Nanobody variants against a bacterial toxin

The target is a bacterial toxin with the sequence: MQKKCYFEFNQDKNIALLKEREISFEQVIALIEQDYVLNIQDHPNQGKYPNQKIYVVEIDGYCYLVSCVINEDKVFLKTIIPSRKATKEYIKAKGKKL

The starting nanobody has the sequence: QVQLVESGGGLVQPGGSLRLSCAASGFRLDSYTILLTGWFRQAPGQGLEAVAAIRSFSGITYYADSVKGRFTISRDNSKNTLYLQMNSLRAEDTAVYYCAASRNYRPLVSELYNYWGQGTLVTVSS

Folding the sequences together gives this model.
Amino acid sequence: MQKKCYFEFNQDKNIALLKEREISFEQVIALIEQDYVLNIQDHPNQGKYPNQKIYVVEIDGYCYLVSCVINEDKVFLKTIIPSRKATKEYIKAKGKKL
Amino acid sequence: QVQLVESGGGLVQPGGSLRLSCAASGFRLDSYTILLTGWFRQAPGQGLEAVAAIRSFSGITYYADSVKGRFTISRDNSKNTLYLQMNSLRAEDTAVYYCAASRNYRPLVSELYNYWGQGTLVTVSS
Repeated sequence: MQKKCYFEFNQDKNIALLKEREISFEQVIALIEQDYVLNIQDHPNQGKYPNQKIYVVEIDGYCYLVSCVINEDKVFLKTIIPSRKATKEYIKAKGKKL
Repeated sequence: QVQLVESGGGLVQPGGSLRLSCAASGFRLDSYTILLTGWFRQAPGQGLEAVAAIRSFSGITYYADSVKGRFTISRDNSKNTLYLQMNSLRAEDTAVYYCAASRNYRPLVSELYNYWGQGTLVTVSS
């Protein structure tokens, strides 16, 4: 039987993200499930955050880094932050071949 | 540990068919940690060439122009195995074929693939 991956997040953090950035974990989940993720990175500080991954997604012409912890079939979404570096890399580099 | 192991290569005559398999371990082909899996090939004395790729979630497929209509990428999630069905083979298809997996959204850019198998040789010759 194939395991189904599922998502978790802190609801207070989600509310704060909606108020501060007009972005929610639900929007990010939809992007992940529809194959709109641009890249998956290890967290840059593996010594402090060894099991964390970062999804790179685009929303309305800007890239966001979605930090999460992935264990087997669970993805816990921790936060969403904007990234100028990722926006330059993935949005301003339009036209690259498949 | 992510591992990809190809099999099914061999000698085949022009116009023939062959099916390559790639057994994945250490991750699921439909997992949220890999965005694409695909096939690349390298002919003697040549660089690496993209062949086909498939998206982890949607199953959308991509093909190089040189193989469209002749090759089919597919997967069996229950066996965690990626396939390449190669029909109407030509001498130009002779190459070492590699299975690969990527954390990047671009399907046919070999430099962006993170994990690679050892390769399996396909020889198309009379």

All structures and effects on binding described here are computed predictions, not laboratory measurements.

1. What does S58->T in the binder's CDR2 do? The design is expected to be a stronger binder than the start. Serine and threonine both hydrogen-bond to target D35 through backbone and side chain, but threonine also rests against target Q34 and D35. Its extra methyl group probably improves the fit while the hydroxyl keeps its role. This design becomes the incumbent, the best so far and the basis for further substitutions.

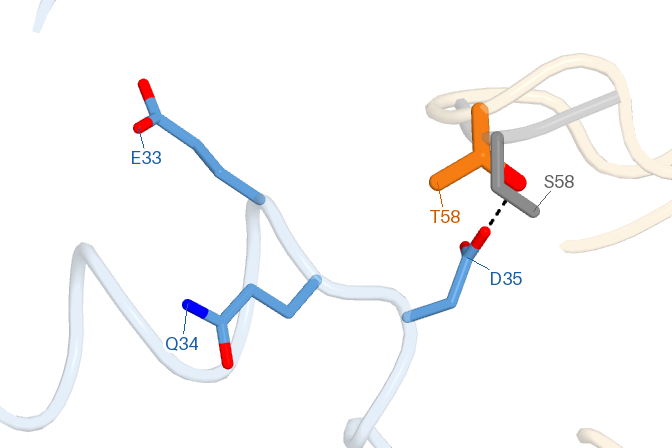
S58->T is shown near target E33, Q34 and D35, with the old side chain gray, the new one orange and target residues blue. The close-ups each come from a single predicted structure, whose polar contacts are dashed; the text follows the consensus of the predictions, so the two can differ.

2. How does L35->D + R103->Q fare? It is far inferior by the score. In the incumbent, L35 in CDR1 lies against target V37, N39 and I40, while R103 in CDR3 pairs its backbone with target I40 and forms a salt bridge to target D42. The variant cannot be placed reliably. A charge on a largely nonpolar patch and the removal of a salt bridge could both hurt.

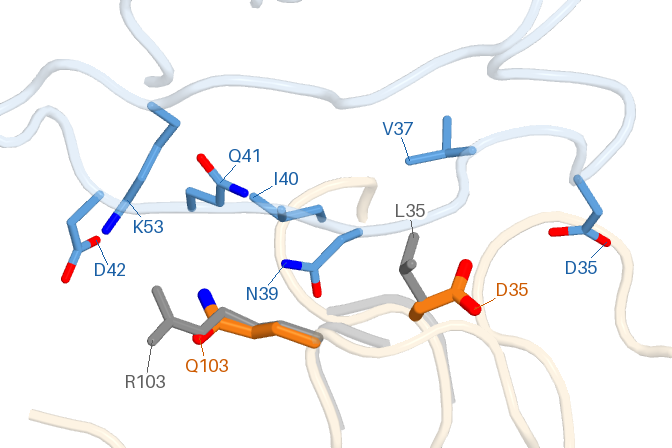
L35->D + R103->Q is overlaid on the earlier pose near target V37, I40 and D42.

3. What comes of Y32->K + T58->H + Y105->F? Predicted affinity is much lower, and no dependable pose emerges. The incumbent's Y32 in CDR1 touches target C5 and V75, a nonpolar setting that may suit lysine poorly. Histidine removes the hydroxyl that bonds to target D35, and phenylalanine alters the CDR3 ring lying on target L38 and Y90. The three effects cannot be separated.

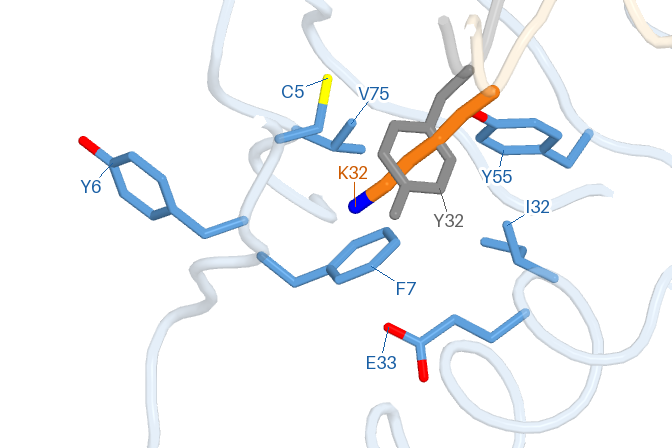
Y32->K is overlaid on the earlier pose near target C5, Y55 and V75.

4. How does R28->S + F57->R + Y105->R compare? It is far superior by the score. Binder F57 lay against target I32 and D35, whereas R57 forms a salt bridge to target E33 and bonds to D35 through its backbone, so a positive charge plausibly suits this acidic stretch. Binder R105 keeps the backbone pairing with target L38 and trades target Y90 for Y36, V37 and a bond to the D35 backbone. Binder Y32 gains a hydrogen bond to target E33, while position 28 has no lasting contact either way. No single substitution can take the credit, and all three enter the incumbent.

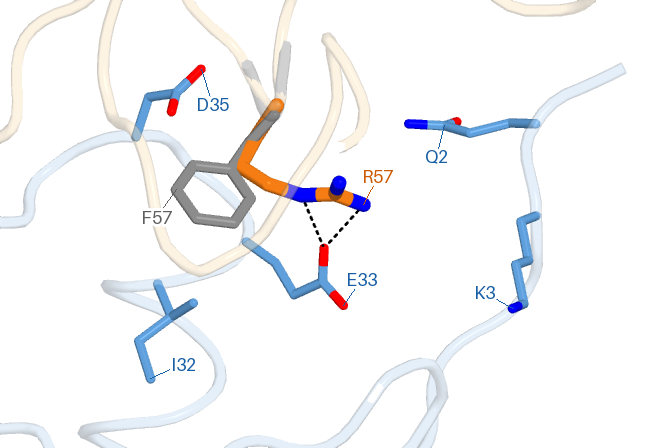
F57->R is shown with target I32, E33 and D35.

5. What happens with I34->L + R57->E? The design is expected to be a much weaker binder, and its placement is uncertain. Binder I34 only grazes target I40, but R57 pairs with target E33 and sits against D35. Glutamate would face these acids with a like charge, so repulsion is a likely cause, though the leucine may contribute.

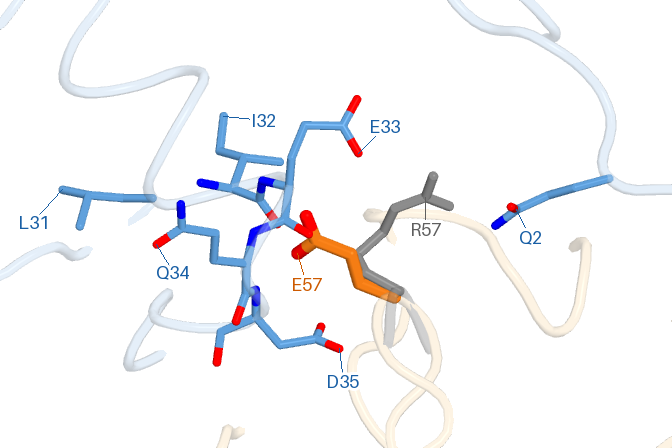
R57->E is overlaid on the earlier pose near target E33 and D35.

6. Where does R57->G + T58->A + R103->K stand? It is far inferior by the score, with no trustworthy pose. Glycine cannot form the salt bridge to target E33, and alanine lacks the hydroxyl for target D35. Lysine keeps a positive charge for target D42 but has less reach than arginine. Any of these may matter.

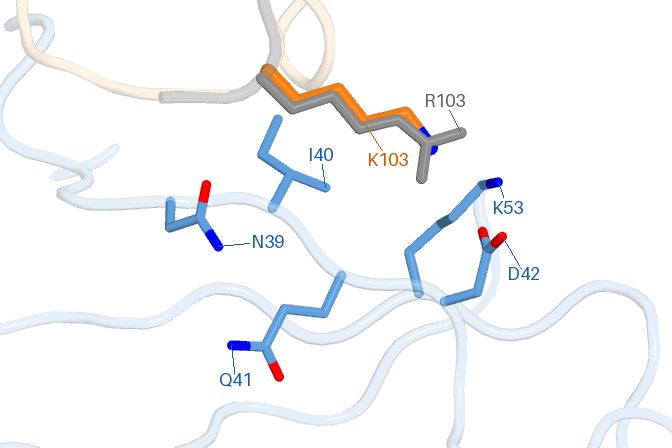
R103->K is overlaid on the earlier pose near target I40, D42 and K53.

7. What is the effect of Y32->I + R105->Y? Predicted affinity is higher. Binder I32 gives up the tyrosine's contacts with target E33 and V75, but still nestles against target C5, F7 and I32 and bonds through its backbone to target Y55. The restored Y105 regains target Y90 in place of the arginine's contacts with target D35, Y36 and V37. Elsewhere, binder D30 gains a hydrogen bond to the target K3 backbone, and the R57 backbone gains one to target Q2. A compact residue at position 32 may let the loops settle against the target's N-terminus, although the substitutions are not isolated. Both are carried forward.

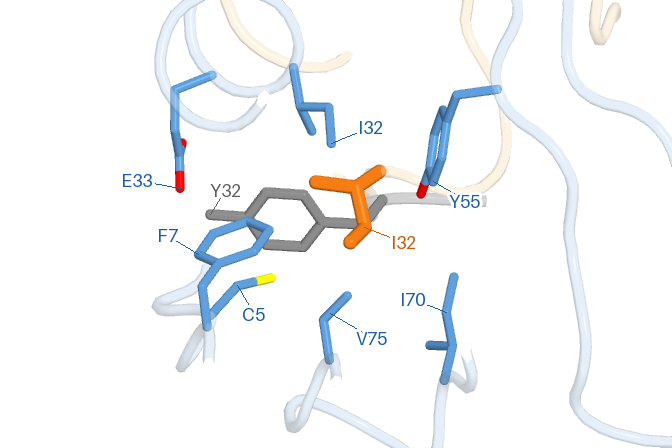
Y32->I is shown with target C5, F7, I32 and Y55.

8. What does S56->Y do in CDR2? The design is expected to be a much weaker binder. Binder S56 only brushes target D35, and the variant has no reliable pose, so contacts do not explain the result. There may be no room for a large ring in this loop.

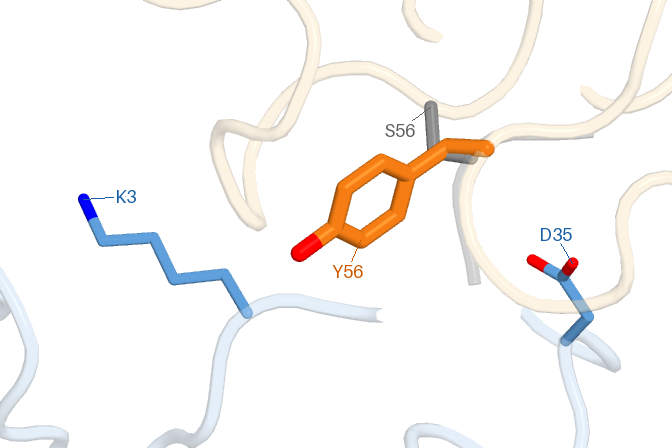
S56->Y is shown with target K3 and D35.

9. How does L35->Q fare? Predicted affinity is much lower. Glutamine still touches target V37 and I40 and adds a hydrogen bond to the V37 backbone, but loses the leucine's contact with target N39. Other contacts shift: binder I32 leaves target F7 for I70, and binder D30 swaps its bond to the target K3 backbone for a salt bridge with that residue. The patch appears to prefer a nonpolar side chain to an extra hydrogen bond.

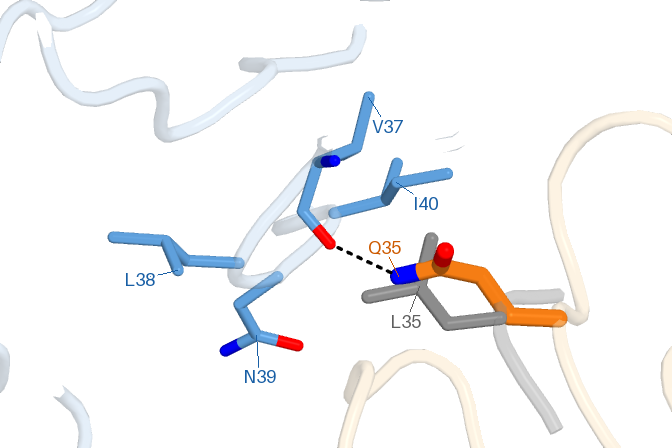
L35->Q is shown with target V37, N39 and I40.

10. What follows from T33->I in CDR1? The design is about level by the score. Threonine skims target I40, Y55 and I70, while isoleucine sits against target K53 and I70. The closer packing brings no evident benefit, and the incumbent keeps T33.

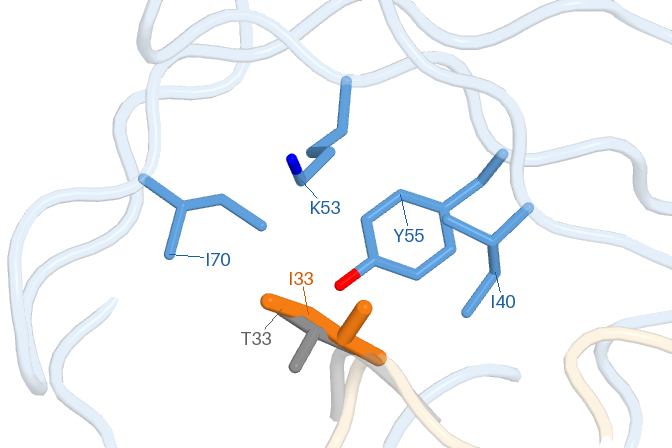
T33->I is shown with target I40, K53, Y55 and I70.

11. How does R57->K compare? It is far inferior by the score. Lysine keeps the bonds from its backbone to target Q2 and D35, but loses the salt bridge to target E33 and the hydrogen bond to the target K3 backbone. Positive charge alone seems insufficient. Arginine's broad guanidinium group can probably engage both partners where lysine's amine cannot.

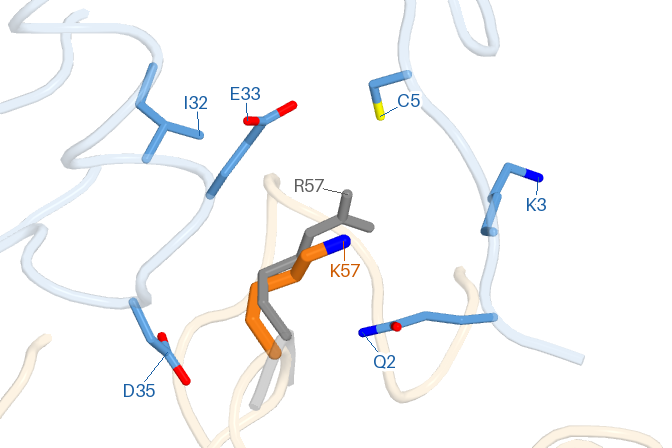
R57->K is shown with target Q2, K3, E33 and D35.

12. What about R57->N + Y105->I? Predicted affinity is much lower. Binder N57 bonds to the backbone of target E33 but cannot form a salt bridge, and I105 holds target L38 while losing Y90. Binder D30 also loses its bond to target K3, and T58 its contact with target Q34. A new salt bridge from binder R55 to target D35 apparently fails to compensate.

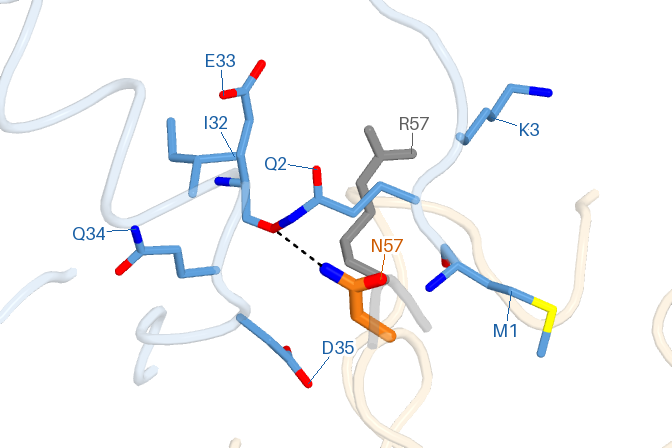
R57->N is shown with target Q2, E33 and D35.

13. What results from I34->L + R55->S? The design is expected to be a much weaker binder and cannot be positioned with confidence. Binder R55 lies against target D35, so serine may remove useful packing and charge. However, I34->L also appears in design 5, and a disturbed CDR1 shape could contribute to both results.

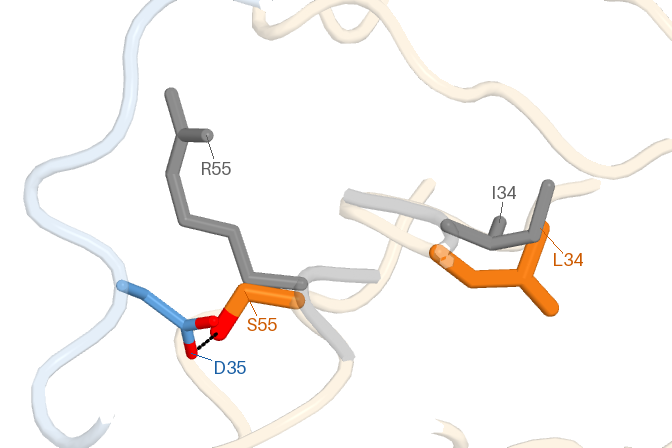
I34->L + R55->S is shown with target D35.

14. Where does T58->I + G59->L + Y105->M stand? It is far inferior by the score. Binder I58 still touches target Q34 and D35 but has no hydroxyl to bond with D35. Binder L59 makes no stable contact and replaces a glycine whose flexibility the loop may need. Binder M105 keeps target L38 and exchanges Y90 for D35. Each is a plausible cost.

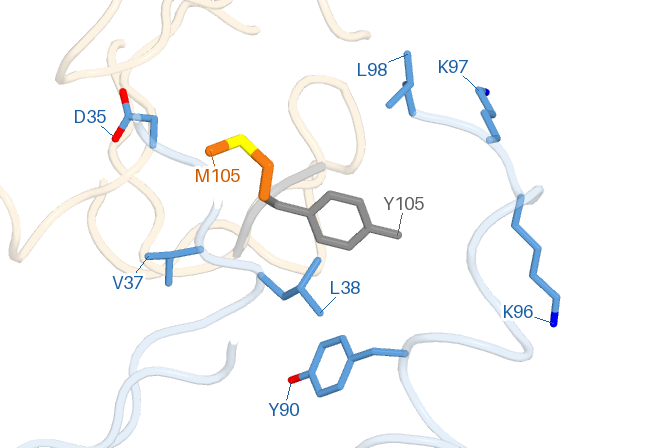
Y105->M is shown with target D35, L38 and Y90.

15. What does S28->R + I32->L + T33->I do? Predicted affinity is lower. Binder R28 finds no lasting partner, and L32 keeps target C5 and gains I70 but loses target F7 and I32. Binder I33 meets target K53 and I70, as it does when substituted alone with little effect. The lost packing at binder position 32 is therefore the likeliest cause.

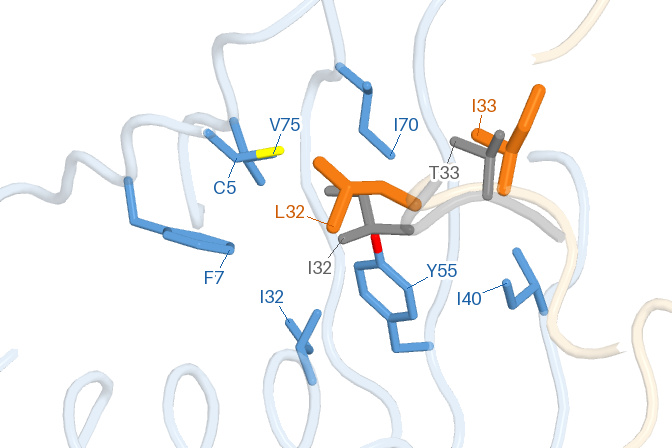
I32->L + T33->I is shown with target C5, F7, I32 and I70.

16. How does R103->Y + Y105->F fare? It is expected to be a much weaker binder, and its pose is unresolved. Tyrosine at binder position 103 would relieve the like-charge approach to target K53, but forfeit the salt bridge to target D42. That trade may be unfavorable, though position 105 also loses its hydroxyl.

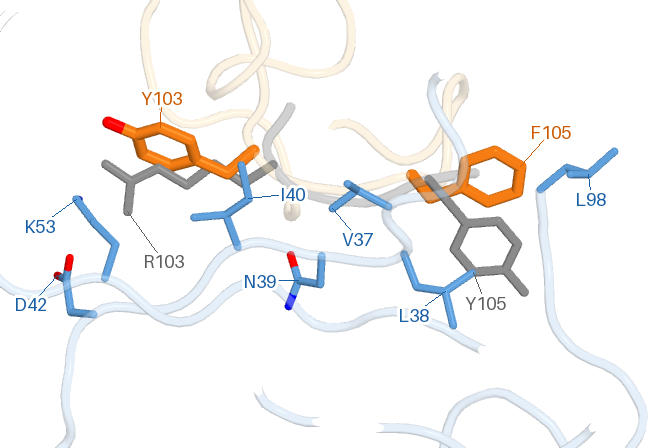
R103->Y + Y105->F is shown with target L38, I40, D42 and K53.

17. What does Y105->F do alone? It is inferior by the score. Phenylalanine retains the backbone pairing with target L38 and the packing against L38 and Y90, so the contacts do not reveal why the hydroxyl helps. The drop is smaller than in design 16, suggesting that R103->Y carries its own cost there.

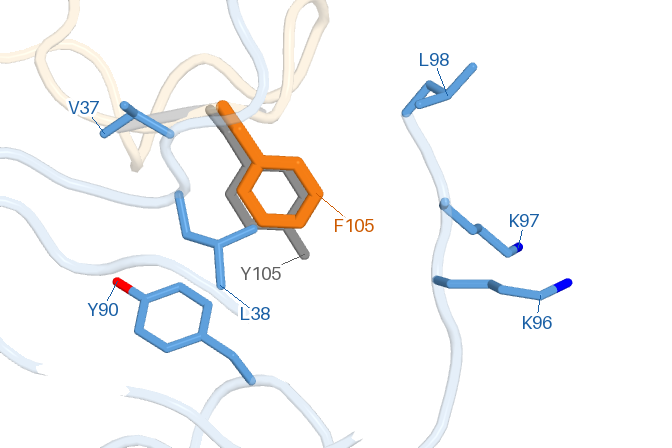
Y105->F is shown with target L38 and Y90.

18. And I32->L alone? Predicted affinity is lower. Leucine keeps target C5 and the bond from its backbone to target Y55, but no longer meets target F7 and I32. The two side chains are the same size, so the position of the branch probably decides the fit. This supports the reading of design 15.

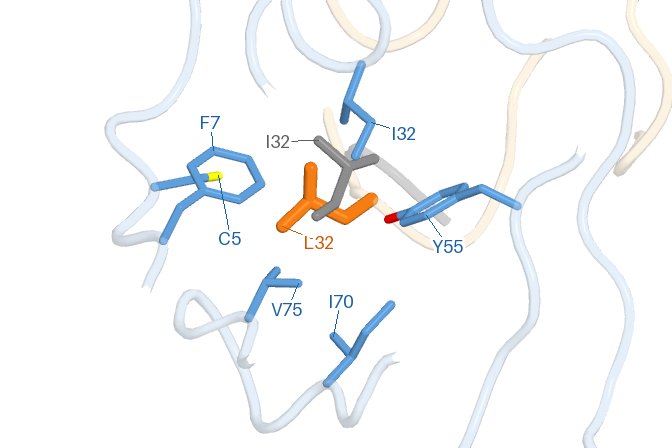
I32->L is shown with target C5, F7, I32 and Y55.

19. What happens with I32->F? The design is far inferior by the score. The ring keeps target C5, F7 and I32 and extends to target E33, while binder R57 loses its packing against E33. The larger residue may crowd the arginine, although tyrosine coexists with R57 in design 4, so this explanation is tentative.

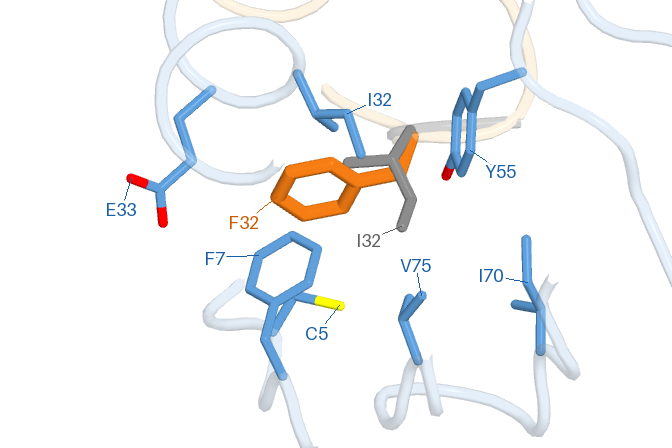
I32->F is shown with target C5, F7, I32 and E33.

The best overall is design 7, which is far superior to the start by the score and has a confidently predicted interface. It differs from the start by R28->S + Y32->I + F57->R + S58->T, and its sequence is: QVQLVESGGGLVQPGGSLRLSCAASGFSLDSITILLTGWFRQAPGQGLEAVAAIRSRTGITYYADSVKGRFTISRDNSKNTLYLQMNSLRAEDTAVYYCAASRNYRPLVSELYNYWGQGTLVTVSS

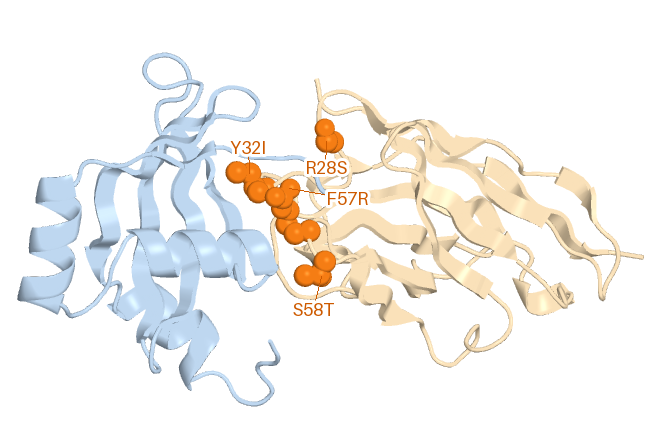
The final complex is shown with the target pale blue, the binder pale orange and the side chains that differ from the start as orange spheres.

Against this target, the predictions favor a binder with well-fitted nonpolar side chains in CDR1: isoleucine at position 32 for target C5, F7 and I32, and leucine at 35 for target V37, N39 and I40. Nearby, binder D30 holds the target's N-terminus. In CDR2 they favor arginine at 57 to link target E33 and K3, and threonine at 58 to pack and bond with target D35, with binder R55 alongside. In CDR3 they favor backbone pairing with target L38 and I40, supported by arginine at 103 for target D42 and tyrosine at 105 for target L38 and Y90.

The predictions disfavor a polar residue at binder position 35, leucine or phenylalanine at 32, and a bulky ring at 56. They also disfavor swaps that look conservative, such as lysine at 57 or phenylalanine at 105, which suggests that side-chain shape and hydrogen-bonding groups matter here beyond charge or hydrophobicity alone.